The target was a DUF6894 family protein from Hyphomicrobiales, possibly just one domain of it. Its site combined strand residues, flanking loops and part of a helix, where a nanobody bound in the model. Structures and binding outcomes alike came from computation, and none was measured.

Target sequence: MSRYFFNMVDGISISDPEGREFAGDLDGLRVEAIKDARQLISDAARSGSDISDRRFEICDEQGRLVLIVNFTEALDPEPQRPAVAAVHRR

Starting nanobody: QVQLQESGGGLVQAGGSLRLSCAASGSIGRIYSWGWYRQAPGKQRELVAHSREGEPPYYADSVKGRFTISRDNAKNTVYLQMNSLKPEDTAVYYCNAKLVDDSGFVSEYWGQGTQVTVSS

Folding the sequences together gives this model.
Amino acid sequence: MSRYFFNMVDGISISDPEGREFAGDLDGLRVEAIKDARQLISDAARSGSDISDRRFEICDEQGRLVLIVNFTEALDPEPQRPAVAAVHRR
Amino acid sequence: QVQLQESGGGLVQAGGSLRLSCAASGSIGRIYSWGWYRQAPGKQRELVAHSREGEPPYYADSVKGRFTISRDNAKNTVYLQMNSLKPEDTAVYYCNAKLVDDSGFVSEYWGQGTQVTVSS
């Protein structure tokens, strides 16, 4: 169980001051971030705005950047869990 | 694996200039951000400048207008041009790189550091 901060970038950085606790691995965190981005895109579209050029910069409790999620990834018709390779993962 | 190697440090008189370089080697994917940090004796390491993909550079207030970060993507190298140097700029300068893979996962790497000494 760790706390992650979903900072949003849209030319300027909008910090997530409270963060959220998450018990899964980074792949699960990515799925959560994509779901959140999709909801934000949907909400903005209902208000006549296109925010698909934004991204999340997700930091851990030590302030380390661990995950980048571009909002364009939430427009993919089939969100994907990439095949795990020996990439630098926790 | 990725290694970062700094160069260009040294002794310089106040008002002078130095240019630091940091080259990445190894299994380099996509570099999301470059950063320069410094640590003076008895002080905590502080961010000096960073360059993130698609954004203007960031500079700490203490160096803004005097230092310029730049990069050469073809050489996987970042630079720090340091002008109008002051004795308070004396520190070990460290290069940092954050790499991002196709899934958005970030890996962080640090160089060994290079000494910059600014004398009166």

Numbering ran sequentially along each chain, without an antibody scheme. The nanobody's CDR3 lay along the target strand Val66–Ile68 and reached helix residues Leu26, Asp27 and Arg30, while CDR1 and CDR2 met the target's Arg55 and Glu57. Every mutation was made in the nanobody, on the best design so far, called the reference.

The first variant was p.Gly104Leu + p.Phe105Leu in CDR3. Gly104 had formed a backbone hydrogen bond with target Ile68, and Phe105 had rested against target Leu26, Asp27 and Leu67. Predicted affinity fell sharply, and no reliable pose emerged. Crowding at 104 or loss of the aromatic ring could have been responsible, but the pair did not separate them.

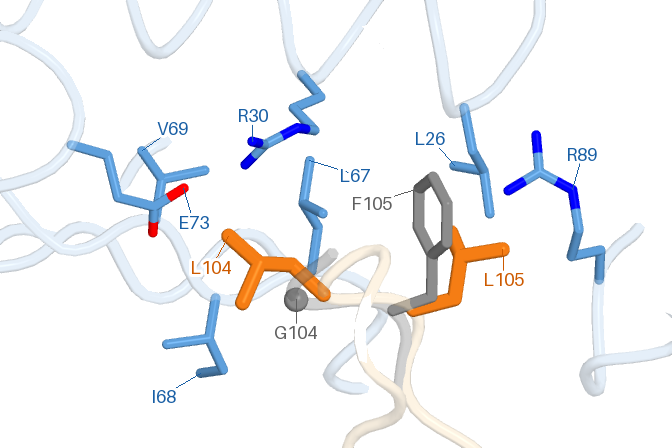
The p.Gly104Leu + p.Phe105Leu variant overlaid on the reference pose near target Leu26, Arg30, Leu67 and Ile68, with old side chains gray, new ones orange and target residues blue. Dashes in these pictures mark polar contacts in a single prediction; the text follows the consensus of the predictions, so the two can differ.

In CDR2, p.Pro57Thr replaced a proline with no stable target contact. The variant ranked higher and became the reference. Thr57 made no stable contact either, but nanobody Val106 gained packing on target Ile68. Nanobody Glu55 lost its like-charge approach to target Glu57, while nanobody Arg52 acquired one to target Arg55. The benefit was probably indirect, perhaps from a loop freed to settle differently.

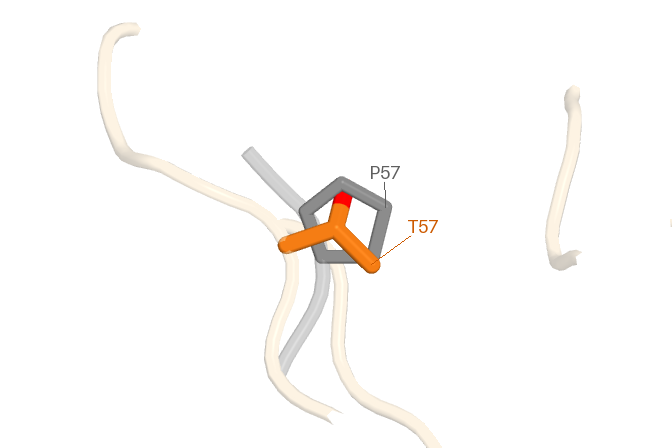
The p.Pro57Thr site, with no target residue near enough to draw.

The mutation p.Val106Arg altered a CDR3 residue that packed against target Leu65, Val66, Leu67 and Ile68 and shared a backbone hydrogen bond with Val66. It underperformed badly in silico, leaving the binding mode uncertain. A long, charged side chain likely suited this hydrophobic stretch poorly, whereas valine is compact and favors strand geometry.

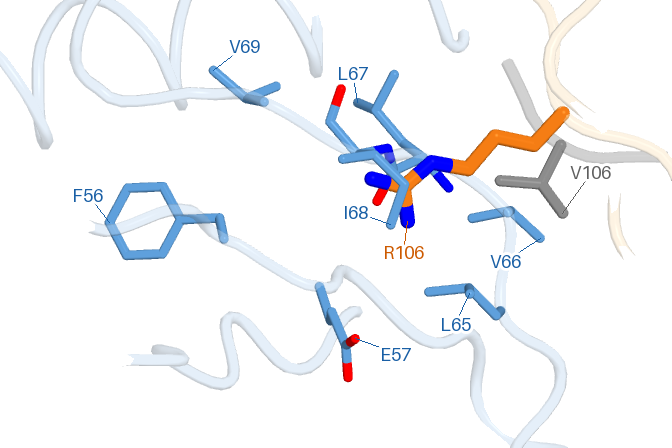
The p.Val106Arg variant overlaid on the reference pose, along target Leu65 to Ile68.

With p.Gly104Glu, the glycine bonded to target Ile68 was changed alone. Computed binding went down steeply, and the nanobody could not be placed with confidence. The position may have lacked room for a side chain, or required backbone angles that glycine adopts most easily.

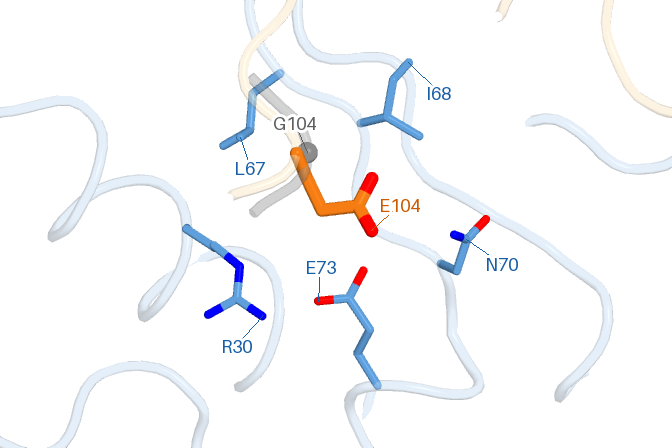
The p.Gly104Glu site beside target Arg30, Leu67 and Ile68.

In CDR2, p.Glu55Leu replaced a residue that formed a salt bridge with target Arg55 and touched target Val9 and Gly11. The variant came out ahead in the prediction and was carried forward. Leu55 packed against target Val9, Ile12 and Ser13, suggesting that nonpolar contact here was worth more than an ion pair competing with water.

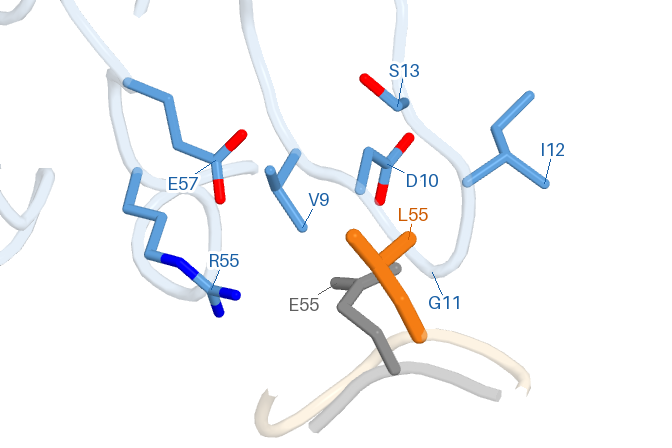
The p.Glu55Leu site among target Val9, Gly11, Ile12, Ser13 and Arg55.

Next, p.Leu55Gln exchanged that leucine, set against target Val9, Ile12 and Ser13, for a polar residue of similar size. Predicted affinity fell. Gln55 touched target Val9 and Gly11 but no longer Ile12 or Ser13, consistent with a patch that preferred hydrocarbon to an amide.

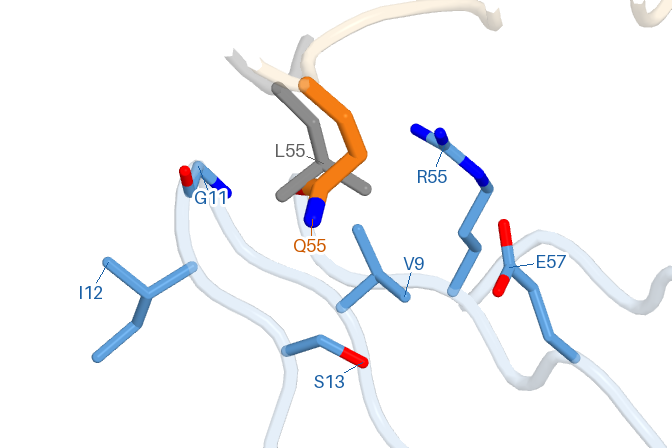
The p.Leu55Gln site with target Val9, Gly11, Ile12 and Ser13.

The CDR3 mutation p.Ser107Asp put a negative charge on a position without lasting target contact. Computed binding was essentially unchanged, and the reference was kept. Asp107 also stayed clear of the target, which probably explained the indifference.

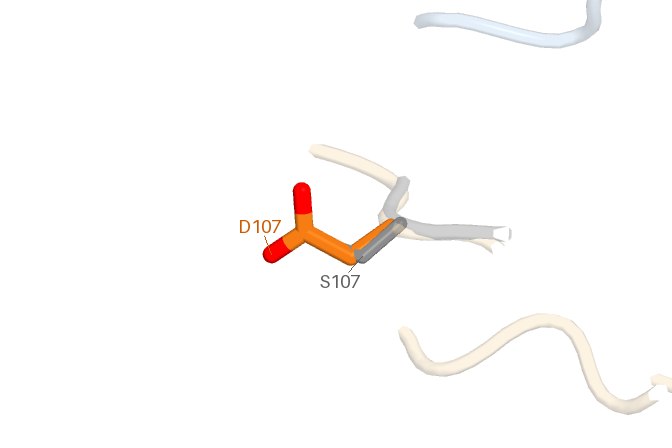
The p.Ser107Asp site, with no target residue in drawing range.

The pair p.Leu55Ser + p.Val100Leu changed both the leucine on target Val9, Ile12 and Ser13 and a CDR3 valine on target Ile68. It ranked far lower. Ser55 only grazed target Val9, Gly11 and Arg55, while Leu100 kept the Ile68 contact and nanobody Phe105 gained one with target Arg30. Lost packing at 55 was a plausible cause, though a cost from Leu100 could not be excluded.

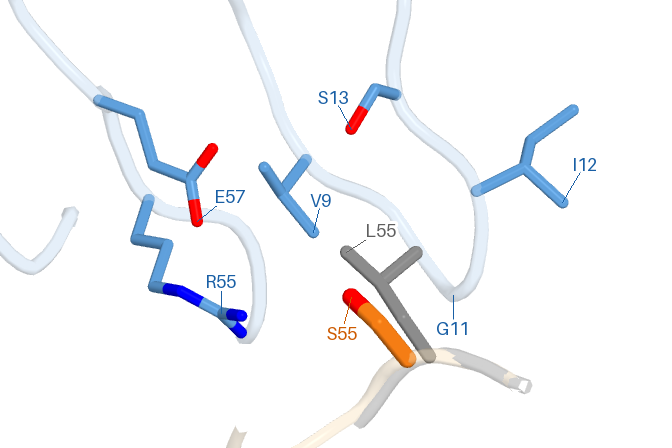
The p.Leu55Ser site near target Val9, Gly11, Ile12 and Arg55.

In CDR1, p.Tyr32Leu replaced a tyrosine that hydrogen-bonded to target Arg55 and Glu57 and packed against both, as well as Leu65 and Ile68. The variant came out far behind in the prediction. Leu32 retained only Ile68, and the pose shifted. Nanobody Phe105 picked up target Arg30, but nanobody Glu53 lost its backbone hydrogen bond to target Arg55, and Leu55 left target Val9 and Ile12. Tyrosine's ring and hydroxyl apparently anchored the nanobody across nonpolar and charged surfaces at once.

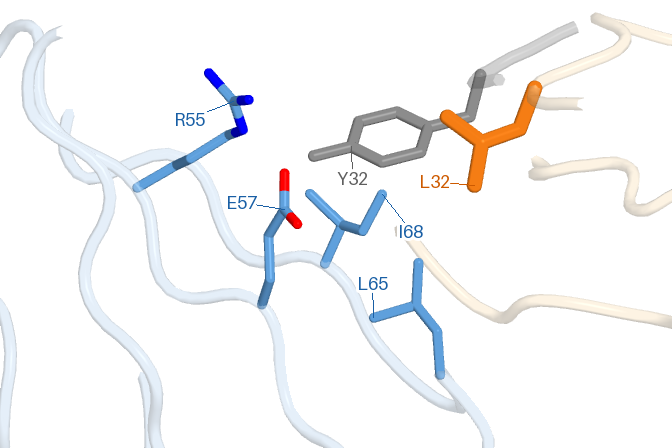
The p.Tyr32Leu site facing target Arg55, Glu57, Leu65 and Ile68.

The mutation p.Pro56Ile altered a CDR2 proline that just brushed target Gly11. Computed binding went down. Ile56 made no persistent contact, and so small a contact change hardly explained the result; the proline may have been holding the loop in shape.

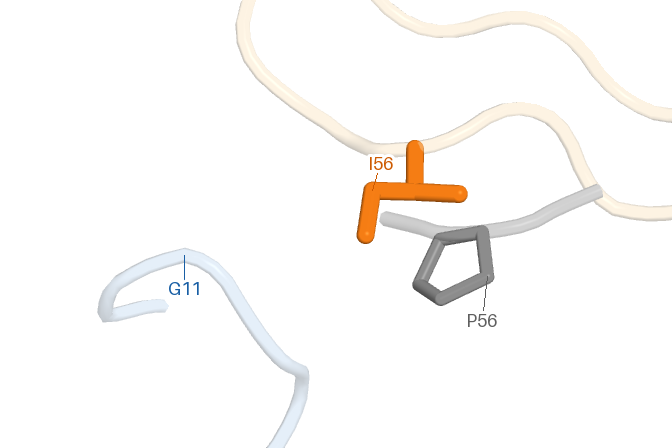
The p.Pro56Ile site next to target Gly11.

In p.Pro56Leu + p.Lys98Arg, the same proline near target Gly11 was changed along with a CDR3 lysine lying against target Leu65. This variant underperformed the reference in silico. Leu56 had no stable contact, and Arg98 still lay on Leu65. Losing the proline was a likely contributor, but the arginine's own effect remained unknown.

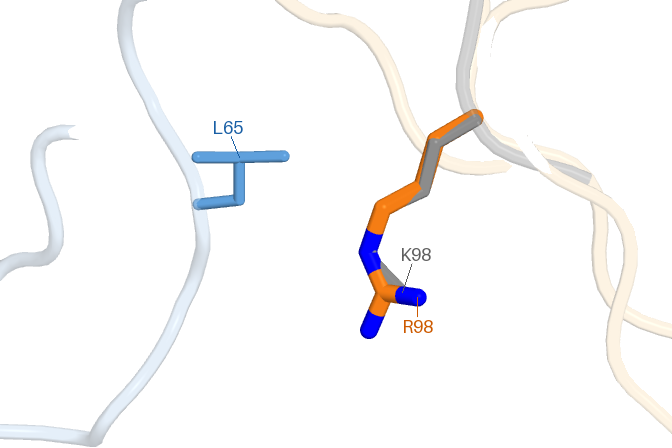
The p.Lys98Arg site beside target Leu65.

The variant p.Leu55Val + p.Ser103Leu shortened the leucine on target Val9, Ile12 and Ser13 and replaced a CDR3 serine with a backbone hydrogen bond to target Arg30. Predicted affinity rose, making this the reference. Val55 packed only on target Val9. Leu103 kept the hydrogen bond and added packing against Arg30, as did nanobody Phe105. Covering the arginine's aliphatic stem may have helped, although neither mutation was tested alone.

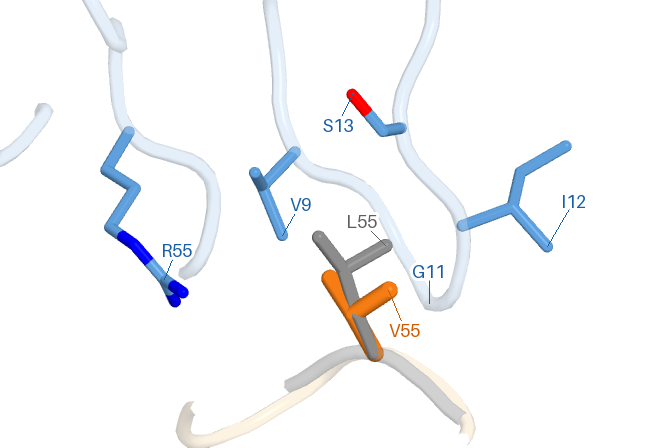
The p.Leu55Val site, with the old nanobody overlaid on the new pose, near target Val9, Ile12 and Ser13.

Then p.Pro56Leu was tried by itself, at the proline grazing target Gly11. It ranked lower. Leu56 touched Gly11 just as lightly, but nanobody Val55 lost its packing on target Val9. This supported the idea that the rigid proline positioned its neighbor.

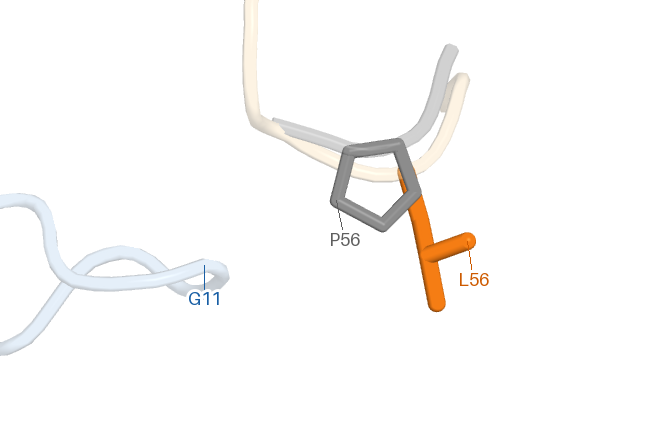
The p.Pro56Leu site alongside target Gly11.

The CDR2 mutation p.Gly54Arg replaced a glycine in faint contact with target Val9, Gly11 and Ile12. The variant came out behind in the prediction. The new arginine hydrogen-bonded to the backbone of target Asp53 but sat near the positive target Arg55, and nanobody Val55 came off target Val9. Repulsion and disturbed loop packing probably outweighed the added bond.

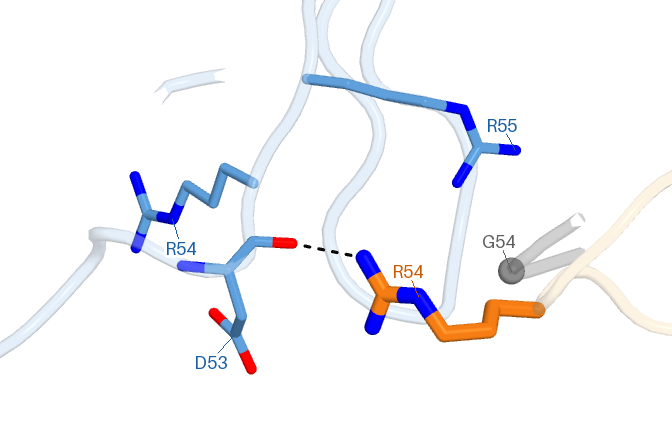
The p.Gly54Arg site near target Asp53, Arg54 and Arg55.

With p.Tyr32Arg, a charged residue replaced the tyrosine spanning target Arg55, Glu57, Leu65 and Ile68. Computed binding dropped heavily, and no dependable pose was found. Although arginine could in principle pair with target Glu57, it would also face target Arg55 and, like leucine, lacked the phenol ring that seemed to fit here.

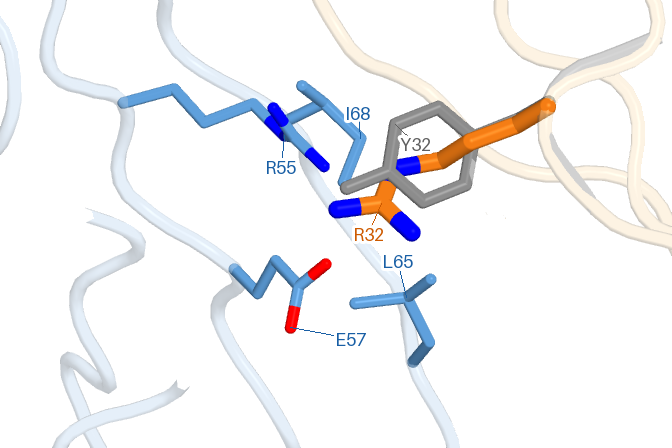
The p.Tyr32Arg variant overlaid on the reference pose, by target Arg55, Glu57, Leu65 and Ile68.

The mutation p.Gly104Ala added just a methyl group to the glycine bonded to target Ile68. It ranked far lower. The backbone hydrogen bond survived, but the pose moved and nanobody Leu103 lost its packing on target Arg30. Together with the other substitutions here, this suggested that even a minimal side chain disrupted the loop's fit.

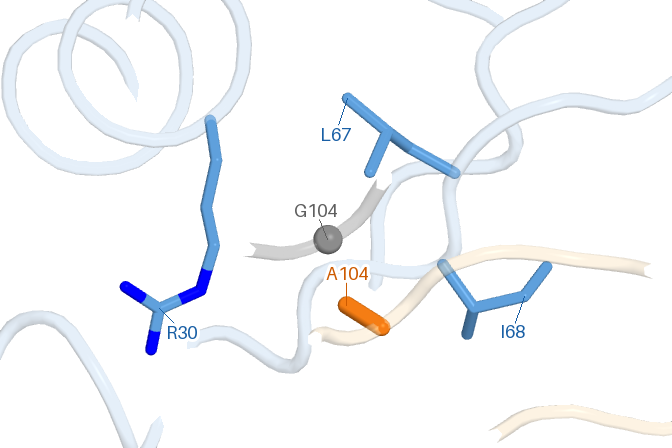
The p.Gly104Ala site with target Arg30, Leu67 and Ile68.

The best design overall carried p.Glu55Val + p.Pro57Thr + p.Ser103Leu. It far outperformed the starting nanobody in silico, with a confidently modelled interface.

Final nanobody: QVQLQESGGGLVQAGGSLRLSCAASGSIGRIYSWGWYRQAPGKQRELVAHSREGVPTYYADSVKGRFTISRDNAKNTVYLQMNSLKPEDTAVYYCNAKLVDDLGFVSEYWGQGTQVTVSS

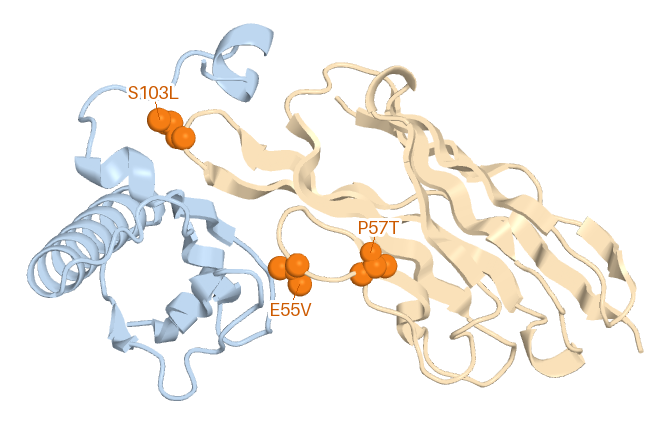
The whole final complex, with the target pale blue, the nanobody pale orange and side chains that differ from the start as orange spheres.

For this target, the predictions favored a CDR3 paired backbone to backbone with target Val66 and Ile68, using glycine at nanobody position 104 and a compact, nonpolar valine at 106. They also favored tyrosine at 32, bridging the target's Arg55–Glu57 pair and its Leu65–Ile68 surface. In CDR2, the preference was for an aliphatic residue at 55 against target Val9, flanked by Gly54 and Pro56, with threonine over proline at 57.

The best model also had nanobody Leu103 and Phe105 covering the target helix around Arg30, Lys98 and Val100 on target Leu65 and Ile68, and Arg52 in a salt bridge with target Glu57, though none of these was tested in isolation. Nanobody position 107 tolerated aspartate. The predictions argued against side chains at 104, arginine at 54 or 106, polar residues at 55, and replacing Tyr32 or Pro56.